# Reading the interface of a minibinder for Cyclin-J18

The starting design is a 70-residue minibinder that lays its first two helices across a mostly helical surface of Cyclin-J18 from Arabidopsis thaliana. Every structure and binding outcome here comes from computation rather than experiment.

Target sequence: MSTEIGHLRRRLVEFLIQSTTLLELPPIVKYSALSLFFDRFRPNLVRFLQKKKAEHWLLQPLNESNLQLFVLISIWISCKMHCTRGLSVHSLKSFGDKVITEQLFMVRDFLDAELVFLKVLKFEIGTLNIAYTRLEDLLIQFKEVAKVGEQLNFEACMDMMDLLYEKEDTSLLYQSSKSLAASILVSSYIITVPKQQYEFPILPWVKMVTNKEEREVVELVEYILAHVLYSNSP

Starting design: SMKEVFNREYQRKKASFAELWKFAKKNFPDDEEQLEKAKRLYRTFFRRAARRFSGFSPEEIERVLEEVFK

Predicted structure:
């Protein structure tokens, strides 16, 4: 049971990442979509279904094909929020025909899924300060105050974030986008900066910029590094 | 084509992690513990990128990992 749930989550994360890659979408859209689907939609869906109002067929069995449809909806909404080049519903449907292999969805199904998605979120999309944007801002600020900041690789930080999304039991990491961003930055620092160059007081600096206590950040860093360094998913 | 887009991303990731590994060896020439941590990290990231974009079998992926991170 839990192994099947963990496999489903991993497949959905892979589907989202592959889809944003194939659509050639920028990282802000990818991470907005990850956050919308995994941090917002899925948790609220459980509560939504408990209210005896699961009337739409897209939710009646919530199978993997329907979840893939909602992943594409999270990408579509994220495009509307962050992309100047819009993604039309017809383009999205055409893409869905290629990547959702077990079921065909019509244009109307995408429009219905968008409405369902928004209802589950109670239309509270708002401006999202997701961990991606906070991490980007932190790295820029770090490079302004420390030469060693040029040694940090933002791509590797994004790879850490991708890996963390794959695990269901990392929900605590997403309670604060500031804490997650700070912890990924410090994890990257520990991995990439030689001990002899540990001149910069990274934890006090992070506390100053994010107002996050050093203990909280250290605990998250230890969790991230254990997960990333010693995770042996087949 | 989808295969072309995926292969382009795979090659980009392969090049990126090869460079990160070179940089780690330059930065930690005598720190075996730190090199092992960096190696595990970059192998983990690359293995997932290869699964995601390359179309390679698990055996082929492991052979590429050995080549890149030697």

Binder helix 1 runs from target Thr21 and Leu22 past the acidic Glu155 and Asp159. Helix 2 covers a nonpolar patch formed by target Met160, Ile191 and Val228. Each trial makes substitutions in the template, meaning the best binder design so far.

## Trial 1: Lys37Val

Binder Lys37, in helix 2, rests against target Leu229. After Lys37Val, is the binder predicted to bind more or less avidly?

Far less avidly, it seems, so lysine stays. The variant cannot be placed reliably on the target, leaving no contacts to explain the loss.

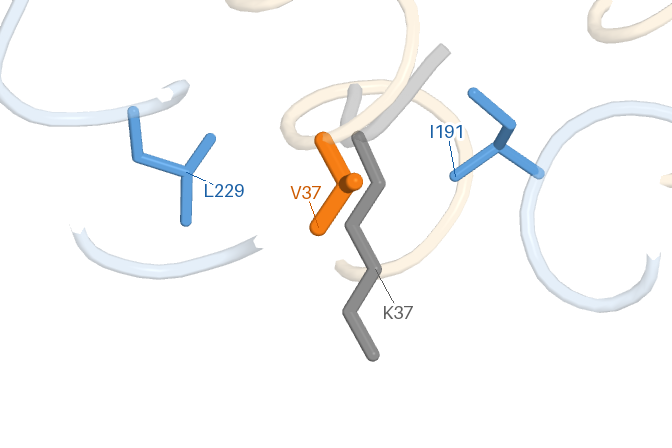
Lys37Val, with the old side chain in gray, the new one in orange, and target Ile191 and Leu229 in blue. These views use one predicted model apiece and draw its polar contacts as dashes; the text goes by what most predictions agree on, which may be fewer bonds.

## Trial 2: Leu20Thr

Binder Leu20, in helix 1, lies against target Asn153. What affinity change is expected for Leu20Thr?

A large decrease, and the template keeps leucine. No dependable bound arrangement emerges. Threonine is shorter, more polar and less suited to a helix, any of which might matter.

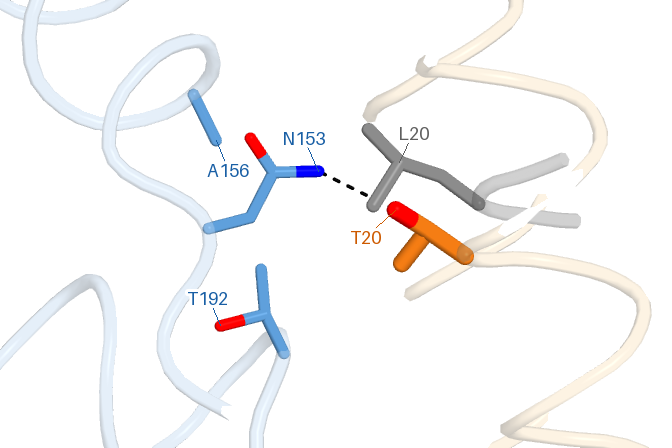
Leu20Thr beside target Asn153, Ala156 and Thr192.

## Trial 3: Phe45Leu

Binder Phe45, in helix 2, touches target Ala156, Asp159, Met160 and Val228. Does Phe45Leu improve predicted binding, or is it a liability?

It improves predicted binding and enters the template. Leucine gives up target Val228 but keeps the other partners, while some packing elsewhere is lost. The contacts do not explain the gain, though leucine may fit more comfortably than a rigid ring.

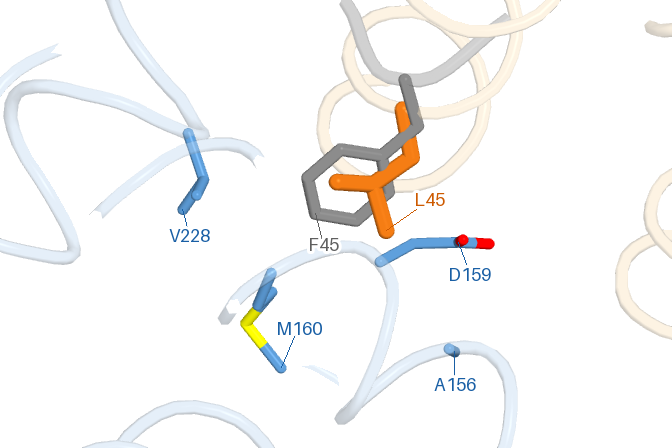
Phe45Leu among target Ala156, Asp159, Met160 and Val228.

## Trial 4: Ser16Leu

Binder Ser16, in helix 1, only grazes target Glu155. Does Ser16Leu compromise modelled binding relative to the template?

No, it is an improvement, and it is carried forward. Leucine settles against target Glu155, although binder Arg52 loses its salt bridge to target Glu14. The larger side chain probably covers the carbon stem of the glutamate and may also steady the helix.

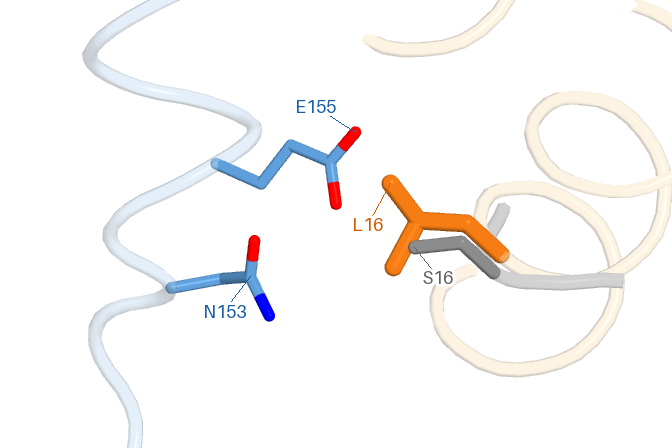
Ser16Leu near target Asn153 and Glu155.

## Trial 5: Leu41Phe

Binder Leu41, in helix 2, sits on target Met160, Ile191 and Val228. In deciding what to keep, should we expect Leu41Phe to bind worse than the template?

No, about the same, so the template stands. The ring also reaches target Leu225 and Leu229, but binder Leu45 loses target Ala156, among other shifts. Gains and losses may cancel.

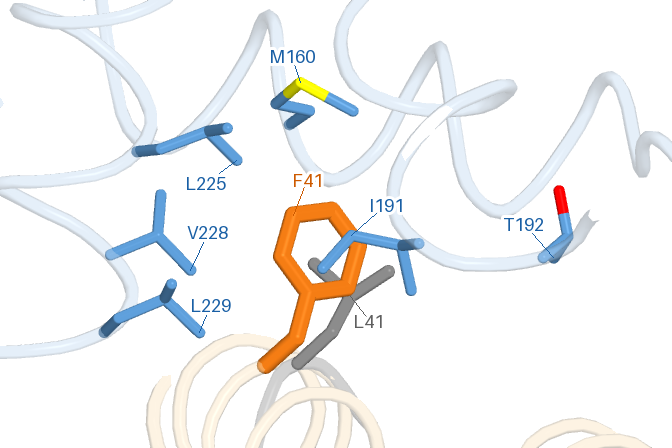
Leu41Phe with target Met160, Ile191, Leu225, Val228 and Leu229.

## Trial 6: Lys13His, Leu45Val and Phe53Thr

Binder Lys13, in helix 1, forms salt bridges with target Glu155 and Asp159. In helix 2, Leu45 meets target Ala156, Asp159 and Met160, and binder Phe53 meets target Thr21. Would the triple variant be predicted to bind more weakly or more strongly?

Much more weakly, most likely, and it is set aside. Histidine offers only a hydrogen bond to target Asp159, valine touches only that same aspartate, and threonine finds no lasting partner. Lost charge pairing and thinner packing are plausible causes, but no single substitution can be blamed.

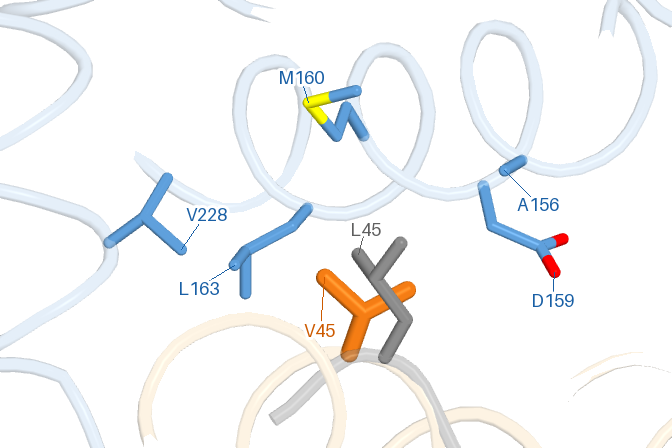
Leu45Val facing target Ala156, Asp159 and Met160.

## Trial 7: Glu66Asp

Binder Glu66, in helix 3, has no persistent contact with the target. After Glu66Asp, is predicted binding more or less avid?

Apparently neither, and the template is unchanged. Aspartate also stays clear of the target, so shortening the side chain while keeping its charge probably matters little.

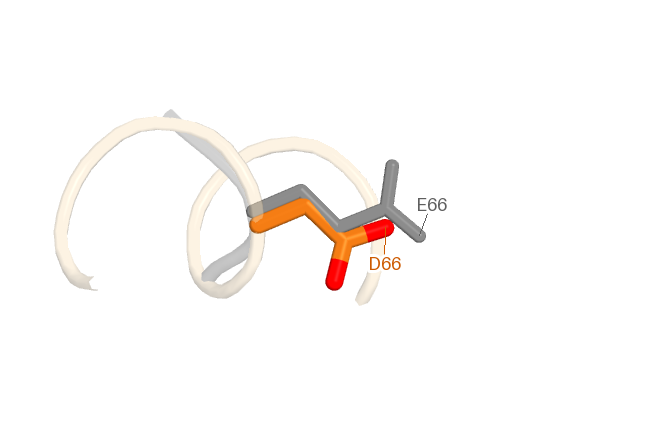
Glu66Asp, with no target residue near enough to draw.

## Trial 8: Phe17Tyr, Ala38Val and Leu41Phe

Binder Phe17, in helix 1, brushes target Asp159. In helix 2, Ala38 scarcely reaches target Ile191, while binder Leu41 covers target Met160, Ile191 and Val228. What affinity change is expected from these substitutions together?

A slight increase, and all three join the template. Tyrosine hydrogen-bonds to target Asp159, valine presses against target Ile191, and phenylalanine adds target Thr192 to leucine's partners. Leu41Phe alone is neutral, which suggests that the other substitutions contribute, individually or in combination with it.

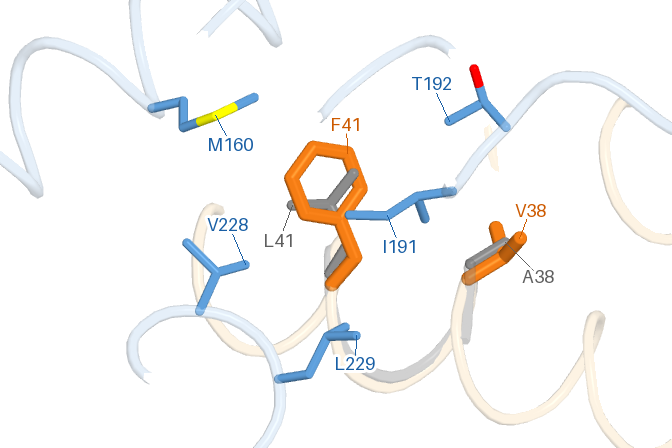
Leu41Phe and Ala38Val against target Met160, Ile191, Thr192 and Val228.

## Trial 9: Phe41Leu, Arg48Gln and Phe53Tyr

In helix 2, binder Phe41 covers the nonpolar patch and Phe53 touches target Gln18 and Thr21. Binder Arg48 pairs with target Glu166 and contacts target Leu163, Pro234 and the like-charged Arg10. Do these substitutions improve predicted binding, or are they a liability?

Neither; the set is neutral and is not kept. Leucine loses target Thr192, glutamine hydrogen-bonds to the target backbone at Asp159 and Leu163, and tyrosine does so to target Thr21. Binder Arg51 now pairs with target Glu166, perhaps compensating for the missing arginine.

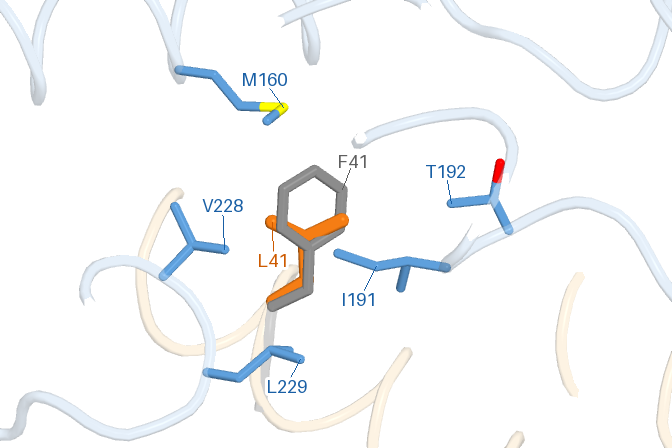
Phe41Leu beside target Met160, Ile191, Thr192 and Val228.

## Trial 10: Arg48Tyr

Binder Arg48 lies near both an attractive charge, target Glu166, and a repulsive one, target Arg10. Does Arg48Tyr compromise computed binding?

No, it matches the template, which stays. Tyrosine lies against target Leu163 and Glu166 and hydrogen-bonds to target Lys167. Binder Arg51 again takes over the salt bridge, which may explain this position's tolerance.

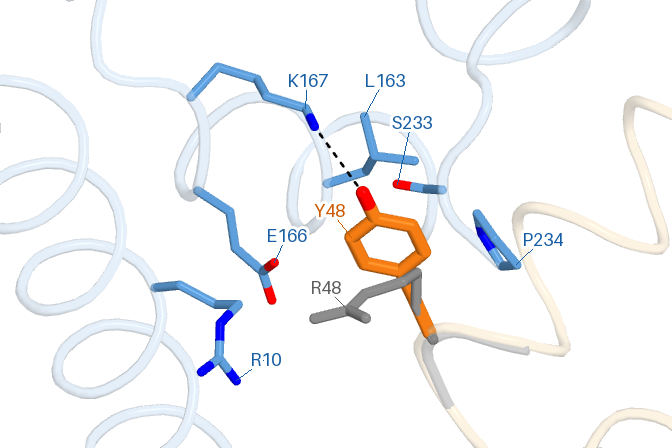
Arg48Tyr among target Arg10, Leu163, Glu166 and Lys167.

## Trial 11: Val5Ile

Binder Val5, early in helix 1, contacts target Thr21 and Leu22. Should we expect Val5Ile to bind worse than the template?

No, about the same, and valine remains. Isoleucine touches the same residues, so its extra carbon apparently adds little.

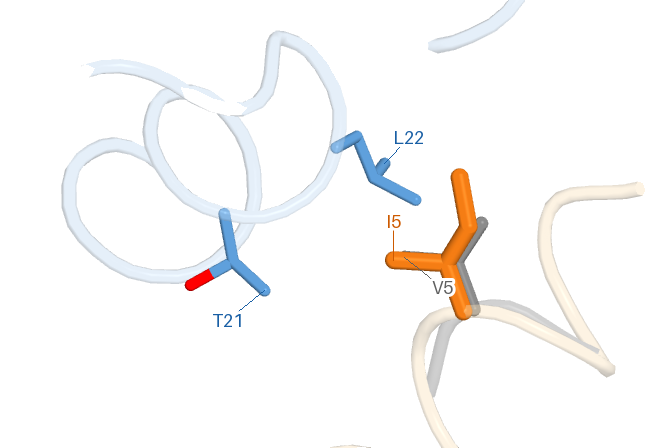
Val5Ile next to target Thr21 and Leu22.

## Trial 12: Glu9Asn, Phe23Asp and Arg40Met

In helix 1, binder Glu9 touches target Thr21 near the like-charged target Glu155, and binder Phe23 leans on target Gln151. In helix 2, Arg40 meets target Leu229 and Tyr230, hydrogen-bonding to the former's backbone. Would this variant's predicted binding be weaker or stronger?

Probably neither, so the template holds. Asparagine keeps target Thr21, aspartate has no stable partner, and methionine only skims target Val228 and Leu229. Relief of charge repulsion might offset the losses, or the lost contacts may be dispensable.

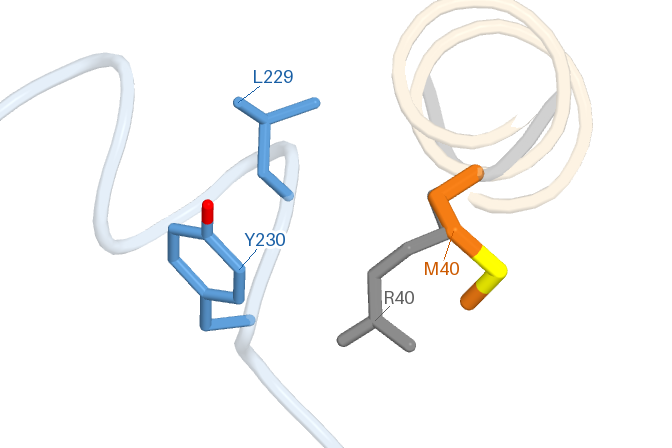
Arg40Met near target Leu229 and Tyr230.

## Trial 13: Asn27Ala, Lys37Asp and Phe41Met

Binder Asn27, ending helix 1, hydrogen-bonds to target Gln151 and touches target Pro194. Binder Lys37 now only grazes target Ile191, Leu229 and Tyr230, while binder Phe41 occupies the nonpolar patch. After these substitutions, is modelled binding more or less avid?

It looks unchanged, and none is adopted. Alanine's backbone hydrogen-bonds to target Gln197, aspartate contacts target Leu229, and methionine retains target Met160, Ile191 and Val228. Continued coverage of that patch may help preserve the fit.

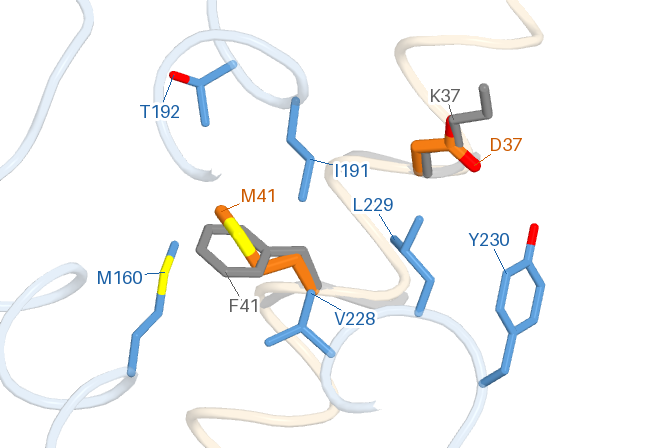
Phe41Met and Lys37Asp with target Met160, Ile191, Val228 and Leu229.

## Trial 14: Lys37Ile

Binder Lys37 lightly contacts target Ile191, Leu229 and Tyr230. What affinity change is expected for Lys37Ile?

None to speak of, so lysine stays. Isoleucine nestles against target Ile191 and Leu229, while binder Gln34 loses its hydrogen bond to the backbone of target Ile190. The similar valine fares far worse in the starting design, so tolerance here may depend on the surrounding interface.

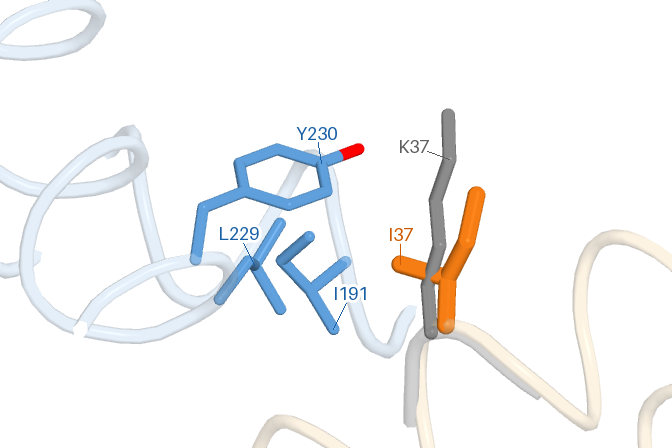
Lys37Ile beside target Ile191, Leu229 and Tyr230.

## The resulting design and what the target favors

The best design is the one from trial 8, carrying Ser16Leu, Phe17Tyr, Ala38Val, Leu41Phe and Phe45Leu. It is predicted to bind far better than the start, with a confidently modelled interface.

Final design: SMKEVFNREYQRKKALYAELWKFAKKNFPDDEEQLEKVKRFYRTLFRRAARRFSGFSPEEIERVLEEVFK

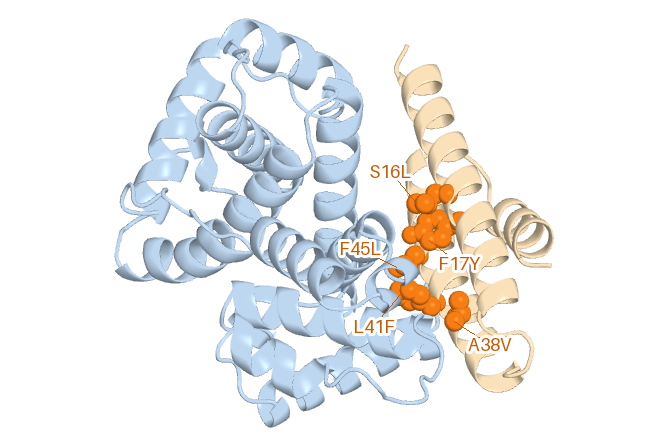
The final complex, with the target in pale blue, the binder in pale orange, and side chains that differ from the start as orange spheres.

Along binder helix 1, the predictions favor leucines at positions 16 and 20, against target Glu155 and Asn153 respectively. The best design also meets target Glu155 and Asp159 with positive charges from binder Arg12 and Lys13 and a hydroxyl from Tyr17, though none is tested alone.

Along helix 2, they favor nonpolar side chains over target Met160, Ile191 and Val228. Leucine outperforms phenylalanine at binder position 45, valine at 38 belongs to a slightly helpful combination, and position 41 accepts leucine, phenylalanine or, alongside other substitutions, methionine. The changes tried at binder positions 5, 48 and 66 make little predicted difference.

The predictions argue against threonine at position 20, valine at 37 in the starting design, and removing the Lys13 salt bridges while also shrinking positions 45 and 53.